A binder for this site on the HTH MarR-type domain-containing protein from Neisseriales has to cover aromatic and aliphatic side chains spread over several helices, while accommodating the arginines, glutamates and glutamines among them.

Target sequence: MTPTQRPCQYQLPQRLLRAREAVMSYFRPVLSRHGLSEQQWRVLRLLAEHGDMEAGDIAQRAGIHPPSLSGILIRMERDGLVYRNRAQNDNRRLIVSSSQRAMTLTQSIIPLSNDCYRRIEAHFSPAKLQALLALLDELENLPAPS

Starting minibinder, 72 residues: MDFREAEEVMRRFREFLQRKIEAGSAHSHGGFSFRAFIDEELAASSSLHSSEEQAAIRERYLAYFRYMFGLL

Predicted complex (target, then binder):
């Protein structure tokens, strides 16, 4: 008796990646217009949420490899987007802060981000989007494999 | 998620940022954060909400922020 095979539409990791890219295609022009890479925006978004952060915490939360983040922060500081300050009790630990220029960019991006979501909702209704977000939350909470 | 409320919360966050920019916070190298915005909002209504209600409002507002910016 031939075992039942799982249907090939279960290409879940690839589908999630493609879905992410479809959504991101709406946001990349906004970031590009403001001279920001996706990774630079991840840094600014974290600072916008949390306030000042240690560089190690940024790397972990943004999913950016620490050597890559170091170069990103140097460029962002050069461009006046962040400040890097050493912690008083450990010269190897950096505290990263948004600049006023970065706050101005954040203020400008908020309504453009809202517009991107409204455009997505015109094609993928608010009801569908809310249902998808609930399912993604469940998926994100899968227990770690033992 | 209430997308209309999320847009309204984000609009108030923009106004919060504008006020901080206009105040010219020369003494702050840190950005003004969405968590600080929530703290200001909850402080203004602290007598109206229990600690549990305040925690629920905080988590709801953070969910709105992460939705609006969390795809990056």
């Amino acid at each position: 008796m031939t075992p039942t095979q799982r249907p090939c539409q279960y290409q879940l990791p690839q589908r999630l990646l493609r879905a992410r890219e479809a959504v991101m295609s709406y946001f990349r022009p906004v970031l590009s217009r403001h001279g920001l890479s996706e990774q630079q925006w991840r840094v600014l978004r974290l600072l916008a949420e949390h306030g000042d952060m240690e560089a190690g915490d940024i790397a972990q939360r943004a999913g950016i490899h620490p050597p890559s983040l170091s170069g990103i922060l140097i460029r962002m500081e050069r461009d006046g987007l962040v400040y890097r300050n050493r912690a008083q009790n450990d010269n190897r630990r950096l505290i990263v802060s948004s600049s006023q220029r970065a706050m101005t960019l954040t203020q400008s991006i908020i309504p453009l981000s809202n517009d991107c979501y409204r455009r997505i909702e015109a094609h993928f209704s608010p009801a569908k989007l809310q249902a998808l977000l609930a399912l993604l939350d469940e998926l994100e909470n899968l227990p770690a494999p033992s | 998620m209430d997308f209309r409320e999320a847009e309204e919360v984000m609009r108030r966050f923009r106004e919060f940022l504008q006020r901080k920019i206009e105040a010219g916070s020369a003494h702050s190298h840190g950005g003004f954060s969405f968590r600080a915005f929530i703290d200001e909002e909850l402080a203004a209504s602290s007598s109206l909400h229990s600690s549990e209600e305040q925690a629920a409002i905080r988590e709801r507002y953070l969910a709105y922020f992460r939705y609006m910016f969390g795809l990056l």

All structures and effects described here came from computation, with designs compared by interface score, and none was measured experimentally.

In round 1, leucine in place of Phe69, in the binder's third helix, was predicted to bind better. Leucine kept the ring's contacts with target Trp41, Arg45 and Ile110, lost the one with Ser113, and added a backbone hydrogen bond to Trp41. A smaller hydrophobic group may have fitted this spot more easily. The variant became the running best.

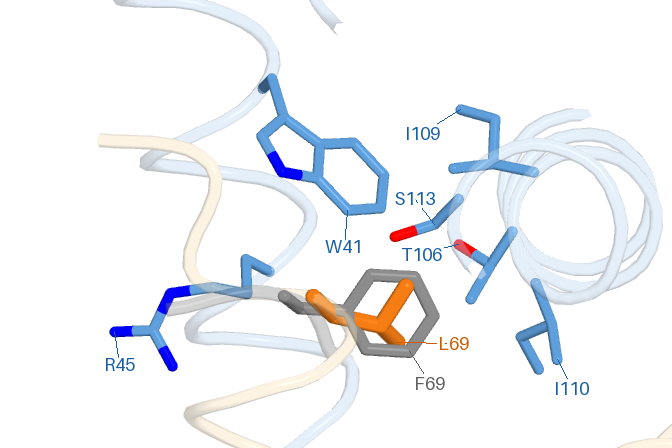
Leucine (orange) in place of Phe69 (gray), with target residues including Trp41, Arg45 and Ile110 in blue. Here and below, any dashes link polar atoms that lie close in one sampled model; the description keeps to bonds found in a majority of the models.

Round 2 put isoleucine in place of Leu69, and the modelled interaction got weaker. Isoleucine touched the same target residues but lacked the backbone hydrogen bond to Trp41. It branches at the beta carbon, next to the main chain, which may have been awkward in this helix.

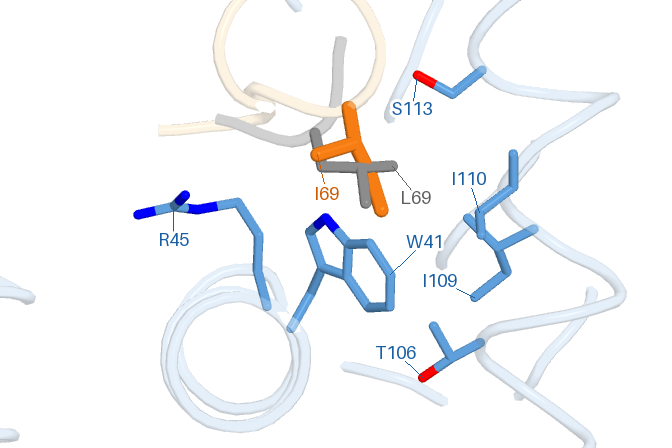
Isoleucine in place of Leu69, beside target Trp41, Arg45 and Ile110.

Methionine in place of Leu69, in round 3, left predicted binding about the same. This flexible, unbranched side chain reproduced leucine's packing, and the backbone bond to target Trp41 held. Leucine stayed.

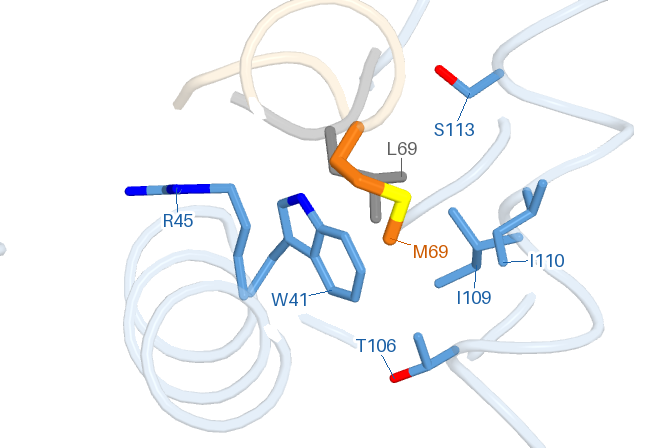
Methionine in place of Leu69, beside target Trp41, Arg45 and Ile110.

In round 4, histidine in place of Arg35, in the second helix, was level by the score and was not kept. The salt bridge to target Glu49 and the contacts with His50 disappeared, while packing and a backbone-to-backbone hydrogen bond with Glu49 remained. Arginine's charge therefore seemed dispensable.

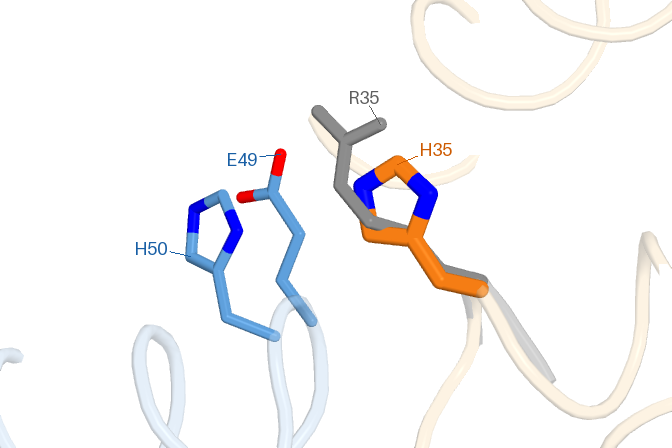
Histidine in place of Arg35, near target Glu49 and His50.

Round 5 combined tyrosine in place of Phe65 with phenylalanine in place of Tyr67, both in the third helix, and the modelled interaction hardly changed. Tyr65 still lay against target Arg45, Ala48 and Glu49 and added hydrogen bonding to the target backbone. Phe67 preserved the contacts with target Tyr117 and Leu133. The rings appeared to matter more than the hydroxyls, and neither swap was retained.

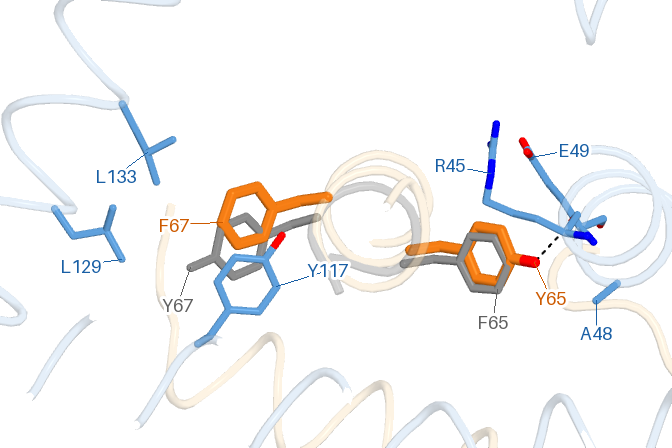
Tyrosine in place of Phe65 and phenylalanine in place of Tyr67, with target Arg45, Glu49, Tyr117 and Leu133.

With arginine in place of Phe65, round 6 gave a far poorer predicted binder. The complex could not be modelled reliably, so its contacts were unknown. Removing the ring and bringing a positive charge near target Arg45 were plausible causes.

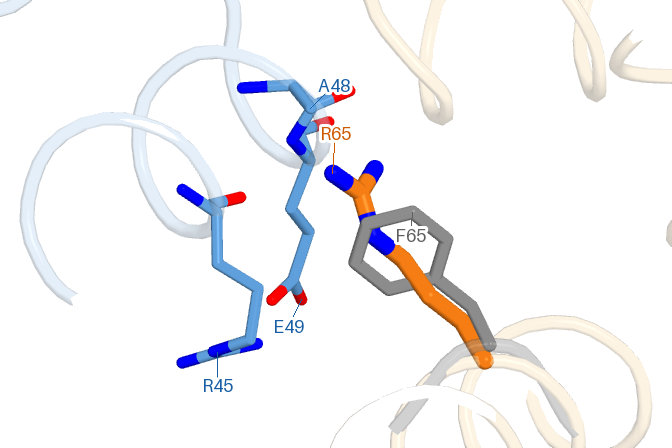
Arginine in place of Phe65, superimposed on the earlier design's pose, with target Arg45, Ala48 and Glu49.

Lysine in place of Ser33, just before the second helix, was predicted to bind far worse in round 7. Lysine kept serine's contact with target His50 and reached Gly51, but binder Arg35 lost its hydrogen bonds to His50 and the Glu49 backbone. The longer side chain may have disturbed the neighbouring main-chain pairing.

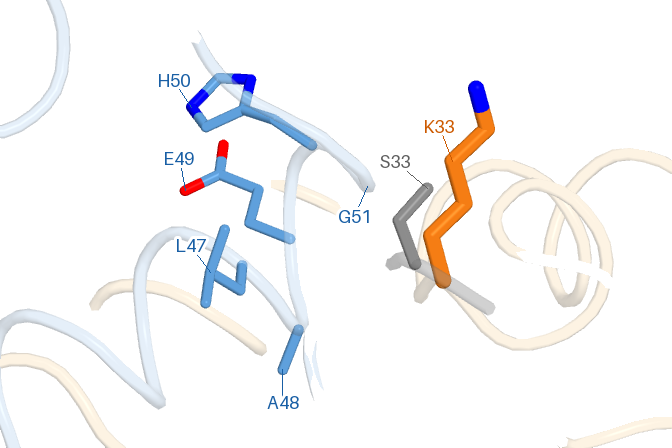
Lysine in place of Ser33, near target Glu49, His50 and Gly51.

Round 8 placed valine in place of Leu72, at the binder's C-terminus, and the modelled interaction got stronger. In the running best, Leu72 had no consistent partner, whereas valine settled against target Met24, Leu31, Glu38 and Trp41. Its compact shape probably suited this largely hydrophobic patch. Val72 joined Leu69 in the running best.

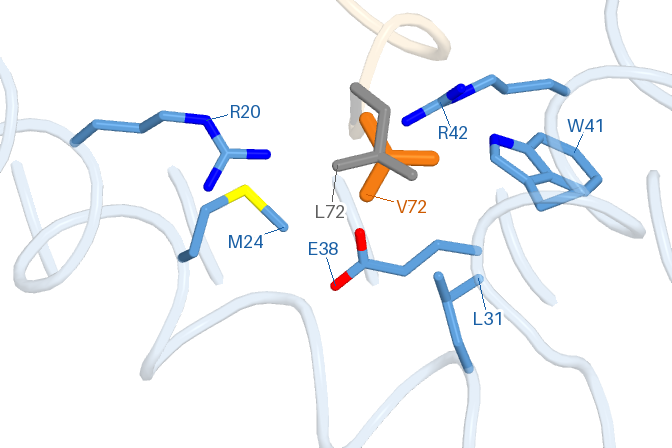
Valine in place of Leu72, among target Met24, Leu31, Glu38 and Trp41.

In round 9, isoleucine in place of Met68, in the third helix, made no appreciable difference to predicted binding. The backbone hydrogen bond to target Ser113 and the packing against Tyr117 survived, and losing Asn114 apparently cost little. Methionine stayed.

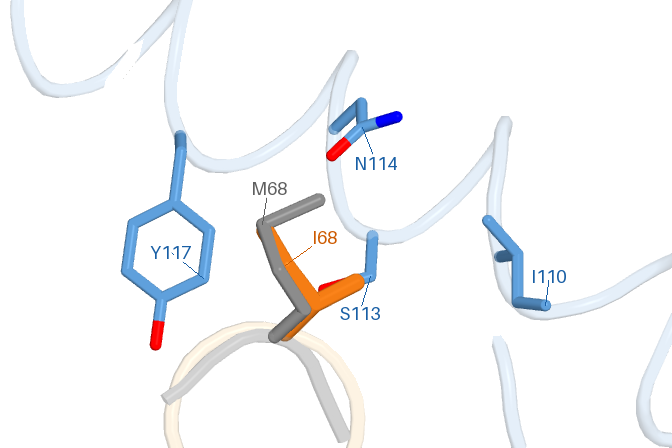
Isoleucine in place of Met68, with target Ser113, Asn114 and Tyr117.

Round 10 repeated isoleucine in place of Leu69, now alongside Val72, and was far inferior by the score. This time position 69 kept its contacts, including the backbone bond, so that bond alone could not explain isoleucine's showing. Binder Val72 lost target Leu31 and Trp41, and binder Arg14 lost its bond to the backbone of target Gln107, suggesting a wider shift in fit.

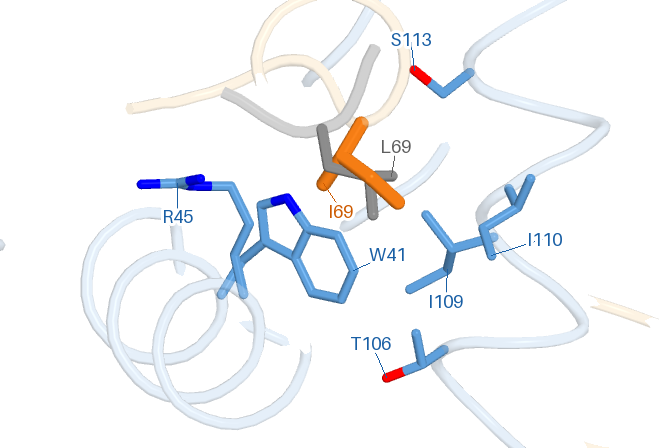
Isoleucine in place of Leu69, with target Trp41, Arg45 and Ile110.

Tryptophan in place of Phe65, together with valine in place of Tyr67, made a poorer predicted binder in round 11. Trp65 kept the old packing and hydrogen-bonded to target Glu49. Val67 held its backbone bond to target Tyr117 but no longer rested against Tyr117 or Leu133, and binder Val72 left target Leu31 and Trp41. Either swap could have been responsible.

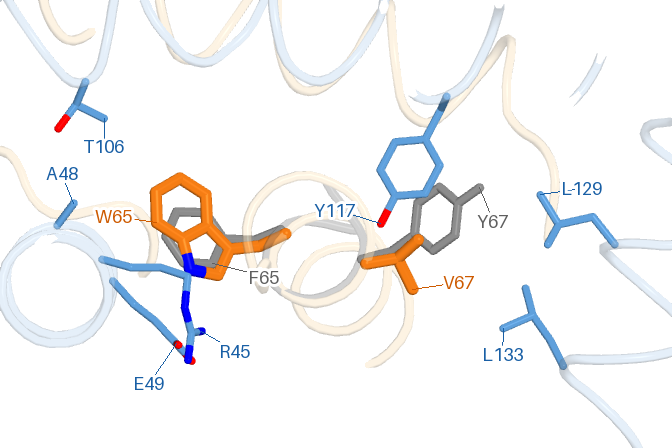
Tryptophan in place of Phe65 and valine in place of Tyr67, with target Arg45, Glu49, Tyr117 and Leu133.

Round 12, with isoleucine in place of Glu7 in the first helix, roughly tied the running best by the score. A salt bridge to target Arg118 gave way to packing against Asn114. Exposed ion pairs often contribute little, which may explain the even trade. Glutamate remained.

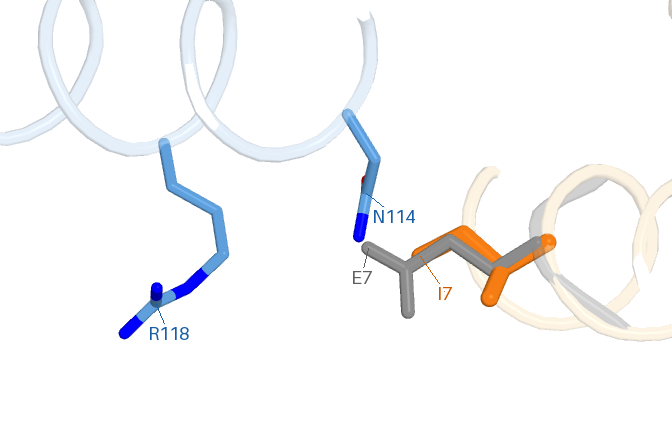
Isoleucine in place of Glu7, near target Asn114 and Arg118.

The round 13 variant, with valine in place of Leu69, was expected to be a much weaker binder. Valine met the same target residues but lost the backbone bond to Trp41, and binder Val72 again parted from target Leu31 and Trp41. New hydrogen bonds nearby did not compensate. As with isoleucine, beta branching was a likely cause.

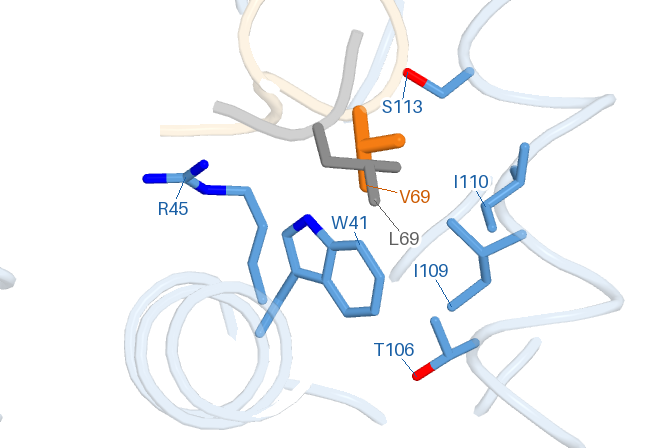
Valine in place of Leu69, beside target Trp41, Arg45 and Ile110.

In round 14, glycine in place of Phe65 made the modelled interaction far weaker. The packing against target Arg45, Ala48 and Glu49 vanished with the ring, and binder Arg35 lost its salt bridge to Glu49. Glycine may also have loosened the helix.

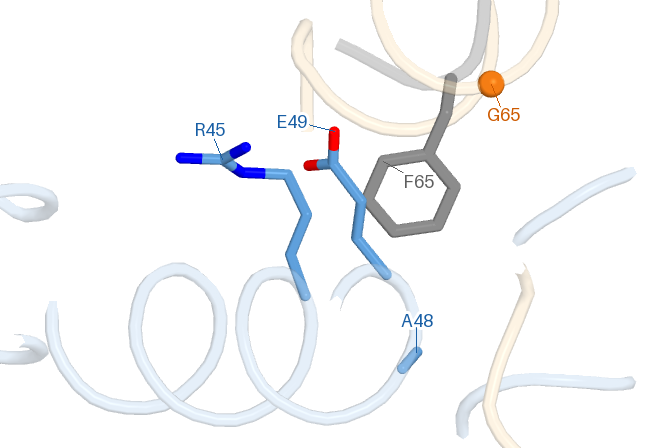
Glycine in place of Phe65, with target Arg45, Ala48 and Glu49.

Round 15 paired serine in place of Phe32, in a loop, with methionine in place of Leu69, and gave a better predicted binder. Ser32 still touched target Met103, and Met69 kept leucine's partners, so the local contacts did not explain the gain. Farther away, binder Arg4 formed a salt bridge with target Glu121, though it also came against the like-charged target Arg118. Methionine had been neutral on an earlier background and serine was never tried alone, so neither could take the credit. Both entered the running best.

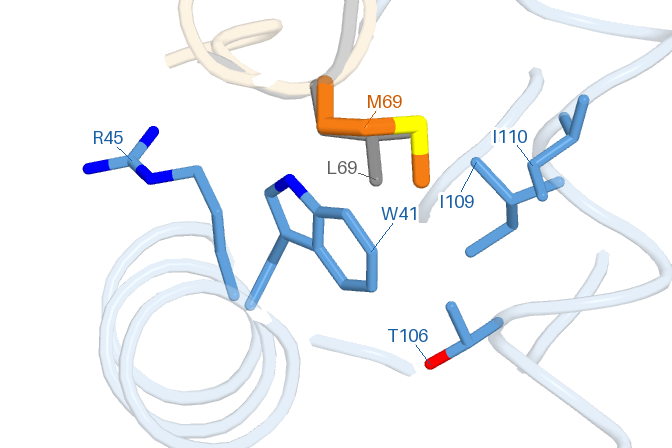
Methionine in place of Leu69, with target Trp41, Arg45 and Ile110.

Isoleucine in place of Leu71, in the binder's tail, was predicted to bind about equally well in round 16. It kept the contacts with target Phe27 and Trp41 and added Leu31, suggesting that this hydrophobic surface accepted either shape. Leucine was retained.

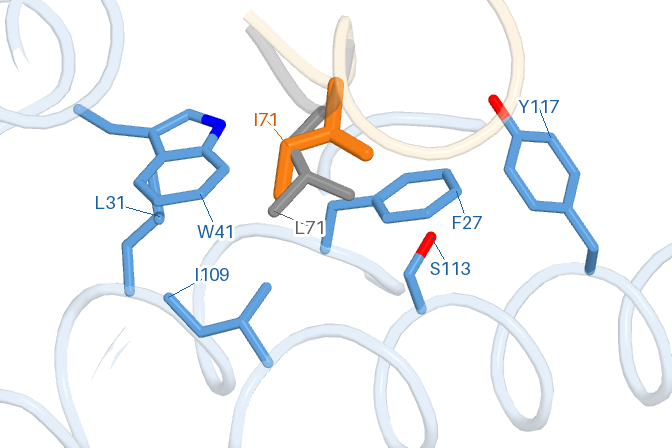
Isoleucine in place of Leu71, among target Phe27, Leu31 and Trp41.

In round 17, alanine in place of Arg14, in the first helix, left the modelled interaction essentially unchanged. Side-chain contacts with target Gln107, Ile110 and Pro111 were lost, leaving a hydrogen bond from the binder backbone to Gln107. The long side chain seemed to add little on balance, and the swap was not carried forward.

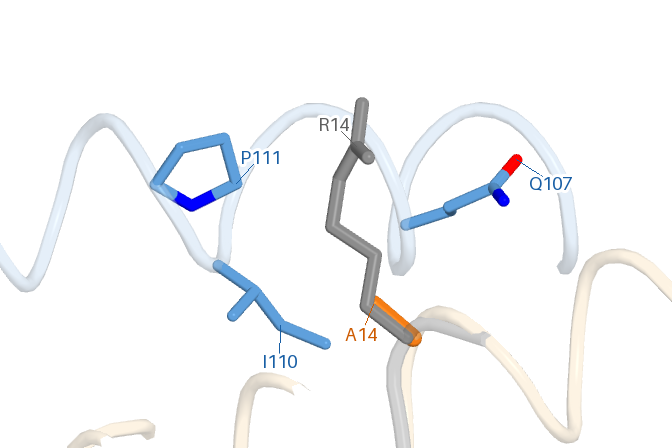
Alanine in place of Arg14, near target Gln107, Ile110 and Pro111.

Round 18 put lysine in place of Phe34, in the second helix, and was far inferior by the score. No dependable model of the complex emerged. Phe34 had met the target only through a backbone-to-backbone hydrogen bond with Ala48, so its contacts did not account for the loss. The ring may have supported the binder's own fold.

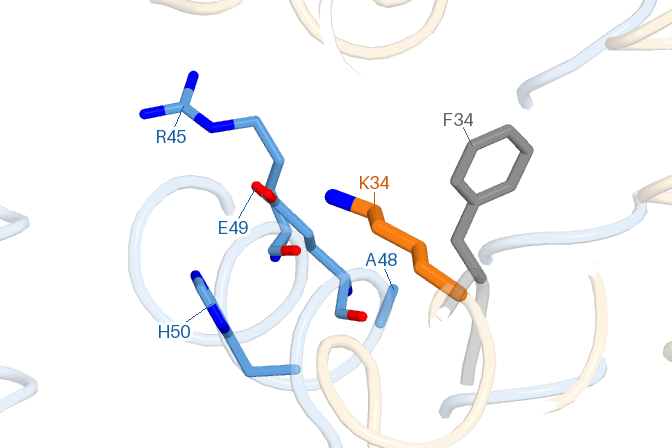
Lysine in place of Phe34, superimposed on the earlier design's pose, with target Ala48, Glu49 and His50.

The overall best was the round 15 design, with serine in place of Phe32, methionine in place of Phe69 and valine in place of Leu72. It was predicted to bind far better than the start, and its interface was modelled with confidence.

Final sequence: MDFREAEEVMRRFREFLQRKIEAGSAHSHGGSSFRAFIDEELAASSSLHSSEEQAAIRERYLAYFRYMMGLV

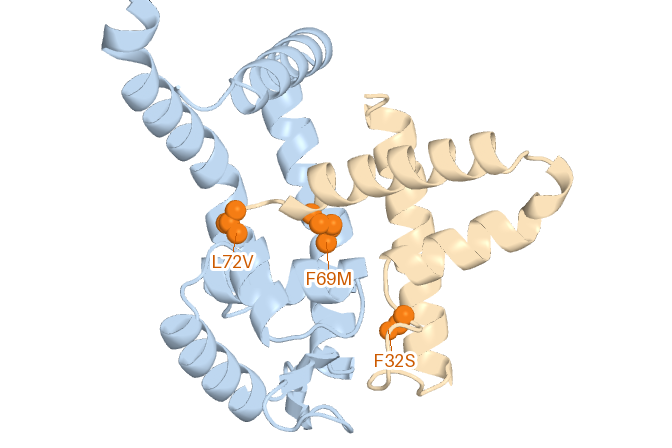
The whole final complex, with the target pale blue, the binder pale orange and the side chains that differ from the start as orange spheres.

For this target, the predictions favored an interface carried by the binder's third helix and tail. They preferred leucine or methionine at position 69, against target Trp41, Arg45 and Ile110, and an aromatic ring at 65, over target Arg45, Ala48 and Glu49. Valine did better than leucine at 72, while 68 and 71 each accepted another hydrophobic side chain. A ring at 67, beside target Tyr117 and Leu133, and serine at 32 were supported only by paired swaps.

The best design also paired the backbone of binder residues 34 and 35 with that of target Ala48 and Glu49, whereas the charges at binder positions 7, 14 and 35 were individually replaceable. The predictions argued against isoleucine or valine at 69, arginine or glycine at 65, and lysine at 33 or 34.